# Interface edits in a minibinder against a luciferase domain-containing protein

The target was a luciferase domain-containing protein from Streptomycetaceae.

Target sequence: MASARRAMEDLMTWPGLSAAPARCGTGTAVLADGAEIVHFHSERQADLYLGRPAIERLHEELGHSTALRLLPGSGWVTVVLGGDRDADLLITLASVALRAQTHRAAGGGAGECNLGRISIIHTGHVA

Starting binder sequence: MSEEELDKLLSPIIKLTKDENGEPVYVAVMKMEEDGKTIYDEYPIDTDDDDELLELLYEFAVIALRLKEALR

This is the structural model for those sequences.
Amino acid sequence: MASARRAMEDLMTWPGLSAAPARCGTGTAVLADGAEIVHFHSERQADLYLGRPAIERLHEELGHSTALRLLPGSGWVTVVLGGDRDADLLITLASVALRAQTHRAAGGGAGECNLGRISIIHTGHVA
Amino acid sequence: MSEEELDKLLSPIIKLTKDENGEPVYVAVMKMEEDGKTIYDEYPIDTDDDDELLELLYEFAVIALRLKEALR
């Protein structure tokens, strides 16, 4: 069983969560009160929106994790879903994200996910 | 705790669920294997203070992150 499918199924049991096509154009999003908190981009990779305050609070542990990738300035954390323990970690971090972002809808959206940022970073391009 | 005992302790999971009154509550699920079977204990994270709740969730996340790296 793919770890992303299991994590998604688990999250769909939570009150207030829903699913929709990810606005970045790749994969499926999990939404909390209409705001995207997770993008499942493949069966083995997801972006989770933690927000900068939570990332800063957990920075040392996030930076040492072999399952996580951080982008400078991003409020999203990329989670590599290699097994059930990685899916469990994503679920736990999603709980933190929900609580840490209680007022996010009033203050604006999450911005572009990490996959979206990487896909559009080009400078000096001329056609 | 030995590396073998740590290997049997699965990372804690924090999830959102509903209490008996239908109100949202965060639950810490402690999951471990013992003698070939999986054991689950659930602990509601019960606090009256919104700031305390967030700090408890951060503390559980730190535990989950550190334990996962110790077990990899």

All structures and outcomes described here were computed predictions, not experimental measurements.

## The second helix and the first strand

The first candidate introduced L53S and V62T into the binder's second helix, where Leu53 lay against target Arg99 and Val62 against target Glu61. The predicted outcome was a loss of binding relative to the parent (the best design so far, here the starting one). Ser53 hydrogen-bonded to target Arg99 and Thr62 still met Glu61, but both residues favor helices only weakly, which may have mattered. Neither edit was kept.

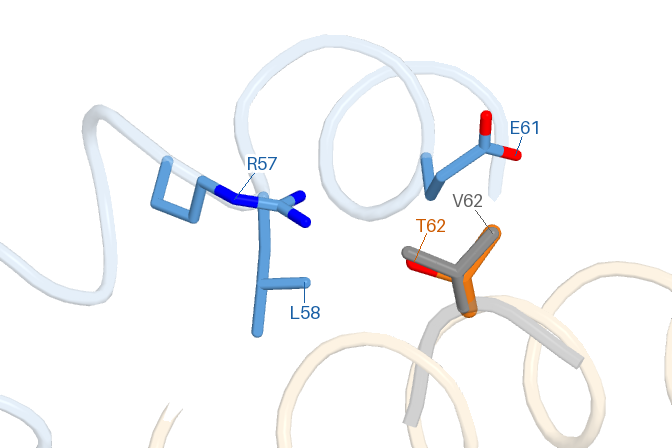
V62T beside target Arg57, Leu58 and Glu61, with the old side chain in gray, the new one in orange and target residues in blue. The close-ups each come from a single predicted structure, whose polar contacts are dashed; the text follows the consensus of the predictions, so the two can differ.

K68I and E69L replaced Lys68, which touched target Arg85 and formed a salt bridge with Asp86, and Glu69, which hydrogen-bonded to target Ser65 and Thr66. Were the binder to take on both, the expected result would be weaker binding. Ile68 rested on target Arg85 and Leu89, and Leu69 on target His64. These contacts apparently could not replace the polar bonds.

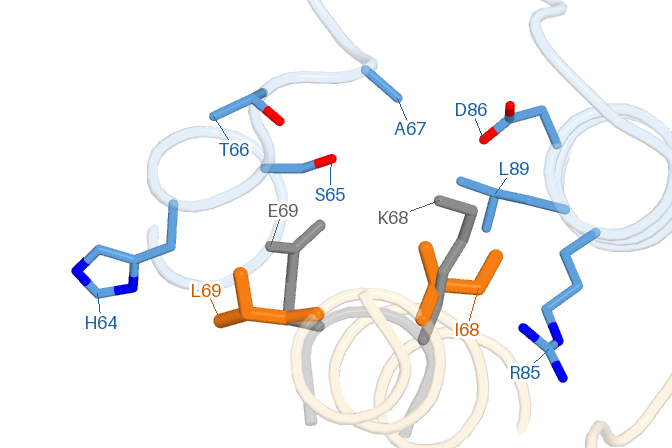
K68I and E69L near target His64, Ser65, Thr66, Arg85 and Asp86.

I14H and K68F altered Ile14, a first-strand residue whose backbone bonded to target Thr92 and Ser95, and the lysine paired with target Asp86. This combination worsened modelled binding sharply. His14 hydrogen-bonded to target Ser95 but lost the backbone bonds, and Phe68 lay against target Arg85, Asp88 and Leu89. Disturbing both sites probably outweighed a new salt bridge from binder Arg72 to target Asp86.

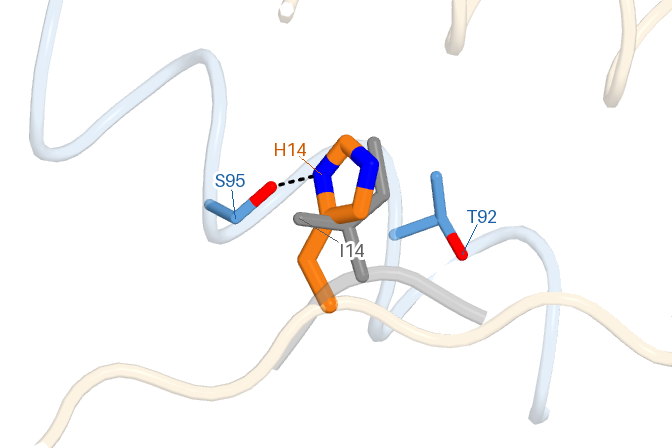
I14H beside target Thr92 and Ser95.

E55D shortened the glutamate paired with target Arg57, and E69K reversed the charge facing target Ser65 and Thr66. The candidate was predicted to perform worse than the parent. Asp55 found no stable partner, Lys69 only grazed target His64, and binder Arg72 left target Thr66. Reach may have mattered at position 55, and a hydrogen-bond acceptor at position 69.

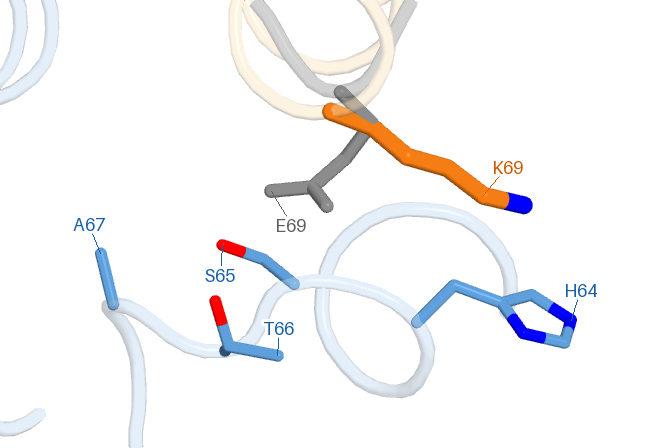
E69K beside target His64, Ser65, Thr66 and Ala67.

In the first strand, P12S replaced a proline whose backbone bonded to target Thr92, and L16M a leucine resting on target Trp14 and Pro15. Predicted engagement with the target faded. Met16 additionally reached target Leu98, but Ser12 made no lasting contact, and binder Lys31 lost its salt bridge to target Asp88. A small polar residue at position 12 or a more flexible one at 16 may have loosened the strand.

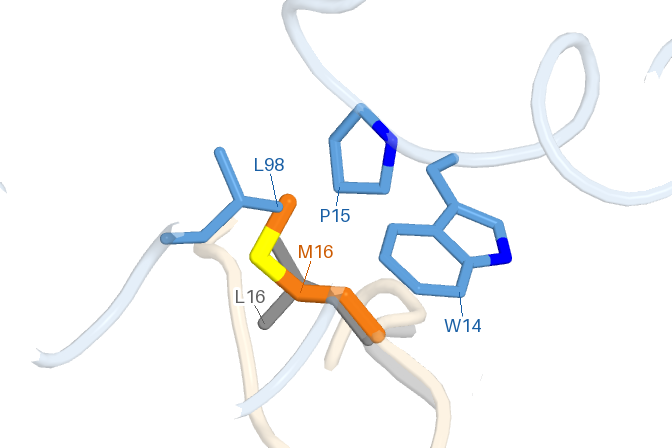
L16M among target Trp14, Pro15 and Leu98.

L16A trimmed that same leucine, while L65Q placed an amide where Leu65 had fitted among target Glu61, Leu62 and Leu89. The computed outcome was a large loss of binding. The binder could not be placed reliably on the target, so no new contacts could be read. Removing hydrophobic packing from both strand and helix was a plausible cause.

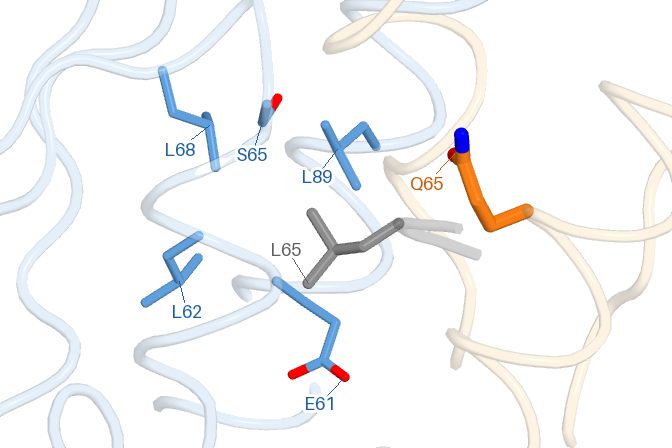
L65Q, laid onto the parent's pose, with target Glu61, Leu62, Leu68 and Leu89.

L53I and K68R were conservative edits to the binder residues facing target Arg99 and Asp86, respectively. Adopting them would, by prediction, reduce binding. Ile53 still touched target Arg99, and Arg68 kept the salt bridge while adding a hydrogen bond to target Thr66. The contacts did not explain the loss, although a β-branched isoleucine may have suited the helix less well.

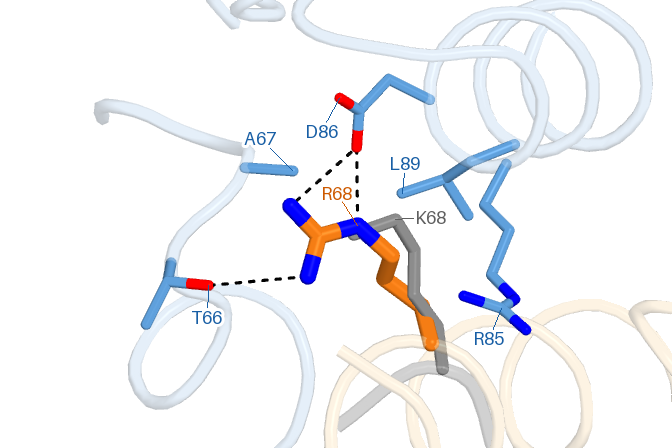
K68R with target Thr66, Arg85, Asp86 and Leu89.

L10E put a charge on a strand position with no regular target contact, and E69K again replaced the partner of target Ser65 and Thr66. Together they greatly worsened predicted binding. No dependable arrangement of the complex emerged. Besides removing the bonds made by binder Glu69, the pair may have disturbed the binder's own fold.

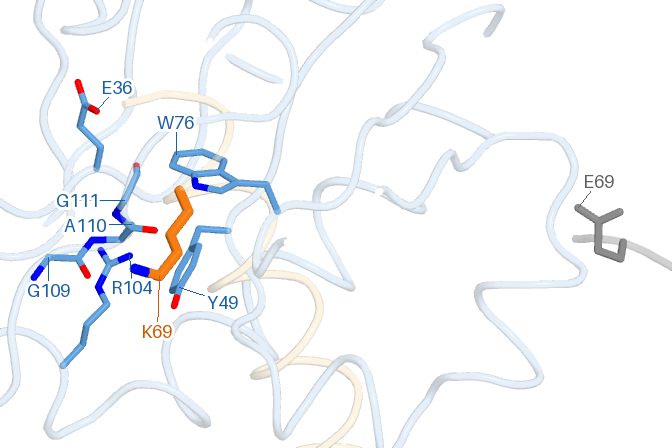
E69K, laid onto the parent's pose, with target residues including Glu36, Tyr49, Trp76 and Arg104.

## The surface around target Trp14 and Arg99

With the starting design still the parent, K18R changed a lysine touching target Pro15, and Y26E a second-strand tyrosine lying on target Ser95 and Arg99. The candidate performed far worse than the parent in the prediction. Arg18 met target Trp14 and Ser95, Glu26 held no steady contact, and binder Ile13 moved off target Asp88 and Ile91. Loss of the aromatic ring may have let the strands shift.

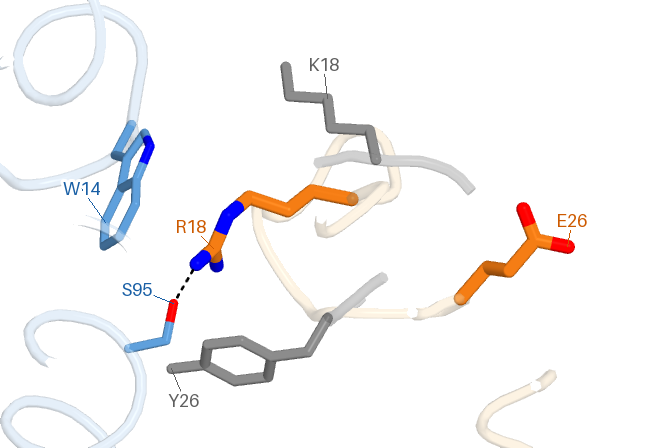
K18R and Y26E with target Trp14 and Ser95, the parent laid onto the new pose.

K15R replaced a lysine resting on target Trp14, and M32F a second-strand methionine without a consistent target partner. Modelled engagement intensified, and the candidate became the parent. Arg15 stayed on target Trp14 while adding a salt bridge to Asp10 and a hydrogen bond to Thr13, as a guanidinium group can serve several partners at once. This offered a likely explanation, but Phe32, still without a steady target contact, could have helped through the fold.

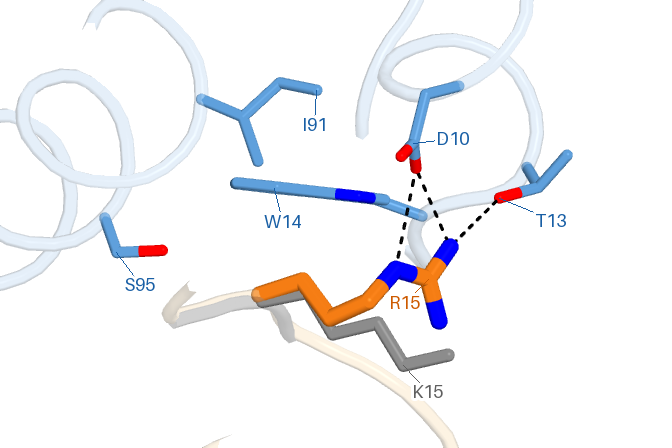
K15R with target Asp10, Thr13 and Trp14.

P12L exchanged the proline bonded to target Thr92, and L54M a helix leucine set against target Arg99 and Ala100. The predicted outcome was a gain in binding, and both edits were carried forward. Leu12 only brushed target Asp88 and Thr92, and Met54 kept the same neighbors as before. The contacts left the gain unexplained, but suggested that the backbone bond at position 12 was dispensable.

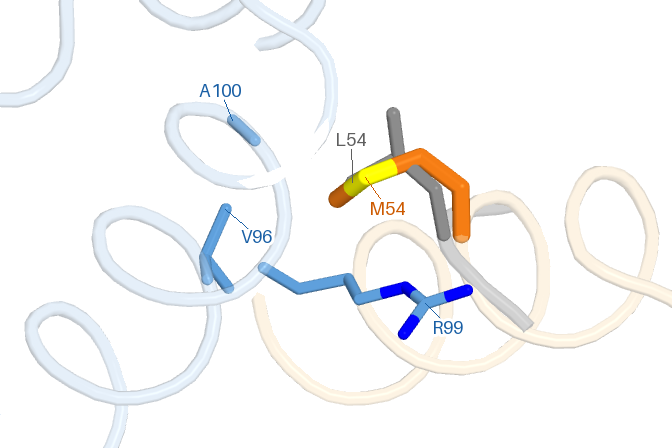
L54M beside target Val96, Arg99 and Ala100.

R15K reverted the arginine that engaged target Asp10, Thr13 and Trp14, while L16I reshaped the leucine on target Trp14 and Pro15. Were the parent to take on these edits, binding would be expected to fall. Lys15 retained only target Trp14, and Ile16 added target Leu98. The missing polar bonds or the altered branching could each have been responsible.

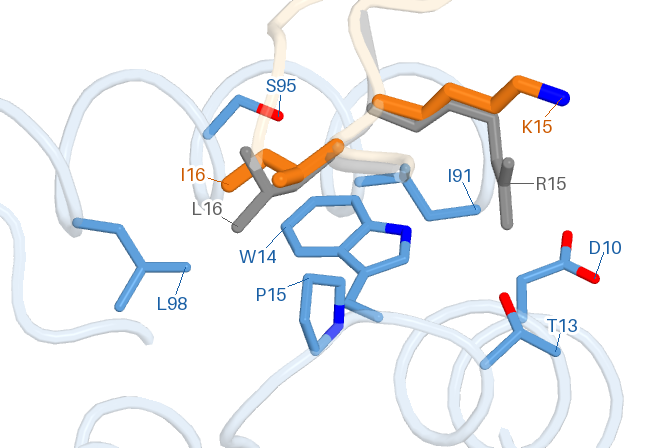
R15K and L16I with target Asp10, Thr13, Trp14, Pro15 and Leu98.

R15P and Y26P put prolines in place of that arginine and of Tyr26, which lay on target Ser95 and Arg99 and now also bonded to the latter's backbone. The pair worsened computed binding severely. Pro15 touched only target Trp14, Pro26 had no stable contact, and binder Leu16 slipped off target Pro15. Proline lacks a backbone NH and restricts chain geometry, so it probably distorted the strands as well.

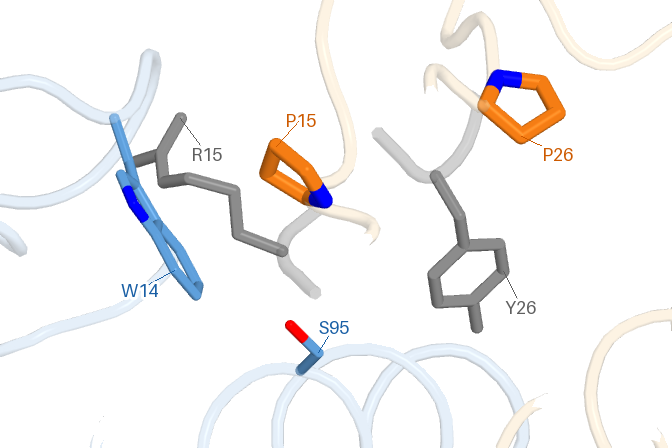
R15P and Y26P with target Trp14 and Ser95, the parent laid onto the new pose.

## The helix face from target Arg57 to Ala100

E55P removed the partner of target Arg57, and L65N the leucine seated among target Glu61, Leu62 and Leu89. This candidate was predicted to bind less well than the parent. Pro55 made no persistent contact, while Asn65 stayed near both target leucines and hydrogen-bonded to target Ser65 and the Glu61 backbone. Those bonds probably did not offset a proline within the helix, a lost salt bridge and an amide in a largely hydrophobic site.

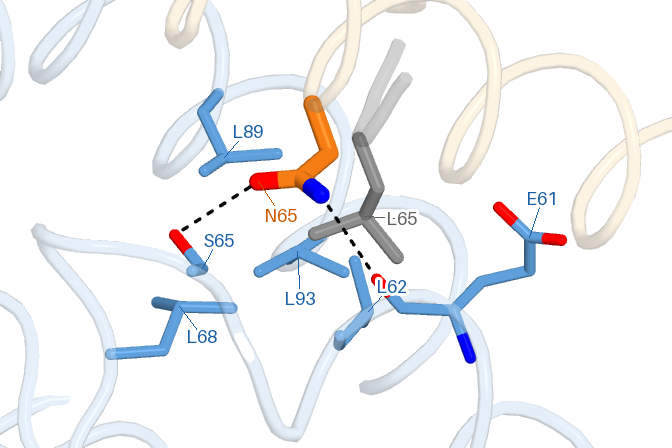
L65N among target Glu61, Leu62, Ser65 and Leu89.

Y26D and M54I changed two binder residues that flanked target Arg99, the tyrosine also touching target Ser95 and the methionine Ala100. Engagement was predicted to weaken. Asp26 formed a salt bridge with target Arg99 as binder Asp50 lost its own, and Ile54 kept the methionine's partners. The binder seemed to have traded one ion pair for another while giving up the ring.

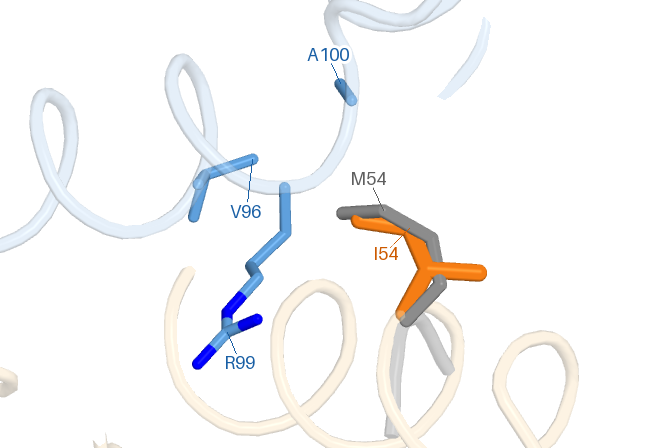
M54I beside target Val96, Arg99 and Ala100.

## The patch around target Asp86 and Asp88

R15Y replaced the arginine spanning target Asp10, Thr13 and Trp14, and K68R the lysine paired with target Asp86. The computed outcome was no real change in binding, so the parent stood. Tyr15 touched only target Trp14, whereas Arg68 kept the salt bridge, bonded to target Thr66 and lay against Ala67, Arg85 and Leu89. The effects may have cancelled, or aromatic packing may have substituted for the polar bonds at position 15.

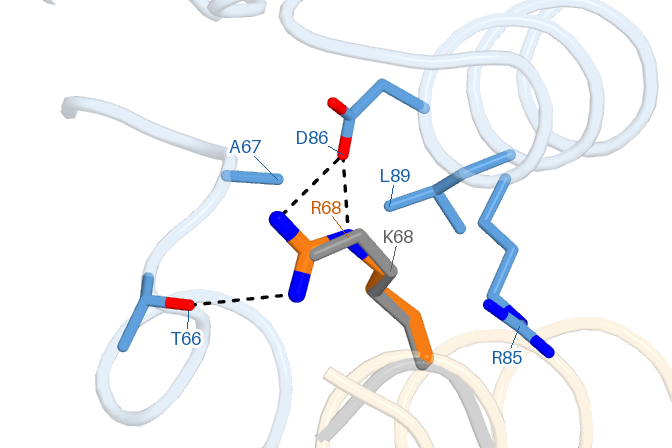
K68R with target Thr66, Ala67, Arg85, Asp86 and Leu89.

I14Q altered the strand residue bonded to target Thr92 and Ser95, and K68Y the partner of target Asp86. With both, predicted binding would stay about the same, and neither was kept. Gln14 preserved the backbone bonds, and Tyr68 hydrogen-bonded to target Asp86 while contacting Ala67, Arg85 and Leu89. The contrast with I14H and K68F suggested that these sites tolerated new side chains when such bonds survived.

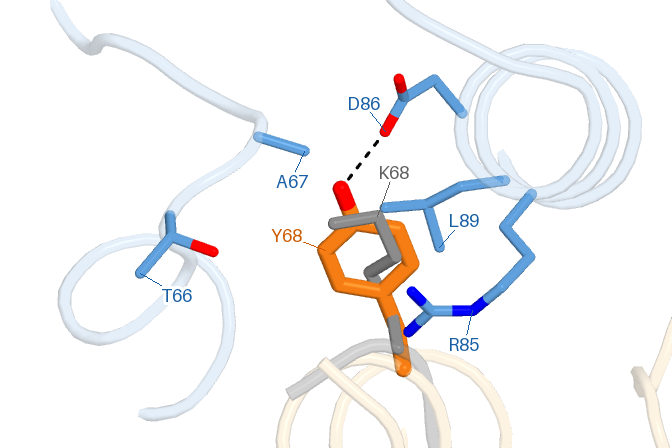
K68Y with target Ala67, Arg85, Asp86 and Leu89.

I13H replaced an isoleucine lying on target Asp88 and Ile91, and D50Y the aspartate paired with target Arg99. These edits left modelled binding essentially alone and were not retained. His13 touched only target Asp88, and Tyr50 leaned on target Arg99. Binder Ile14 lost its backbone bonds to the target and binder Arg15 its salt bridge, so the contacts did not readily explain the even result.

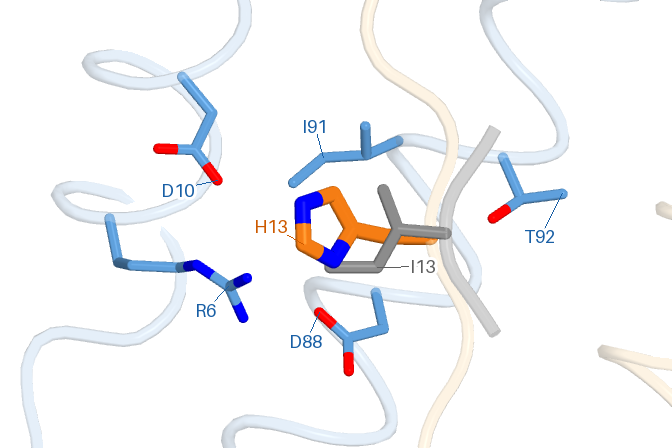
I13H with target Arg6, Asp10, Asp88, Ile91 and Thr92.

K68N and R72S removed two positive charges near the binder's C-terminus, where Lys68 met target Arg85 and Asp86 and Arg72 touched target Thr66. The candidate was predicted to perform better than the parent and replaced it. Asn68 hydrogen-bonded to target Asp86 and the Arg85 backbone and contacted Leu89. Ser72 only skimmed target Thr66 and Arg85, and binder Glu69 lost its bond to target Ser65. A compact amide and less positive charge near target Arg85 may both have helped, but the edits were not tested separately.

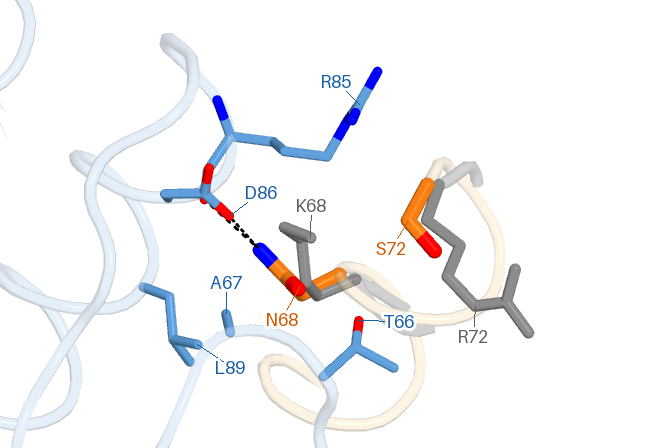
K68N and R72S with target Thr66, Arg85, Asp86 and Leu89.

## The interface as a whole

The best design carried P12L, K15R, M32F, L54M, K68N and R72S. It was predicted to bind far better than the starting design, with a confidently modelled interface.

Final binder sequence: MSEEELDKLLSLIIRLTKDENGEPVYVAVMKFEEDGKTIYDEYPIDTDDDDELMELLYEFAVIALRLNEALS

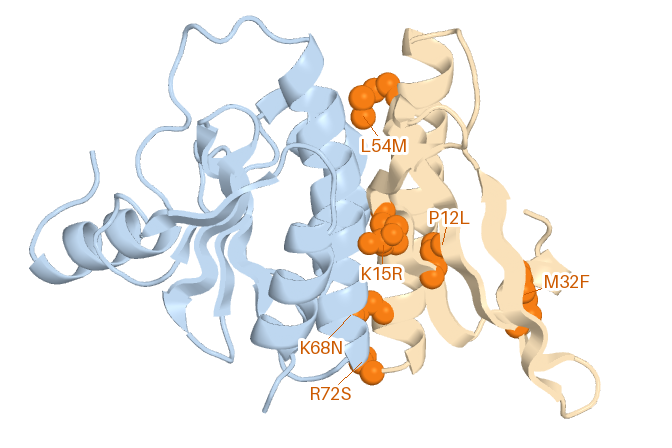
The final complex, with the target in pale blue, the binder in pale orange and side chains that differ from the start as orange spheres.

Because every candidate carried two edits, preferences at single positions remained inferences. Along the binder's first strand, the predictions favored a residue at 14 that kept its backbone against target Thr92 and Ser95, as isoleucine and glutamine did, although one candidate lost those bonds without cost. They favored leucine at 16 on target Trp14 and Pro15, and a large side chain at 15. Arginine there reached target Asp10 and Thr13, while tyrosine appeared tolerable. Around target Arg99, the preferred binder combination was Tyr26, Leu53 and Met54.

Along the helix, binder Tyr58 and Ala61 covered target Leu58 but were never varied. The predictions favored hydrophobic Leu65 against target Leu62 and Leu89, with glutamates at 55 and 69 to reach target Arg57 and Thr66. Position 68 did not need a positive charge. It fared best with a side chain able to bond to target Asp86, particularly asparagine accompanied by serine at 72.

The predictions disfavored candidates that put proline into the contacting strands or helix, made position 65 polar, removed the ring at 26 or the carboxylate at 69, or left a purely hydrophobic side chain at 68 facing target Asp86.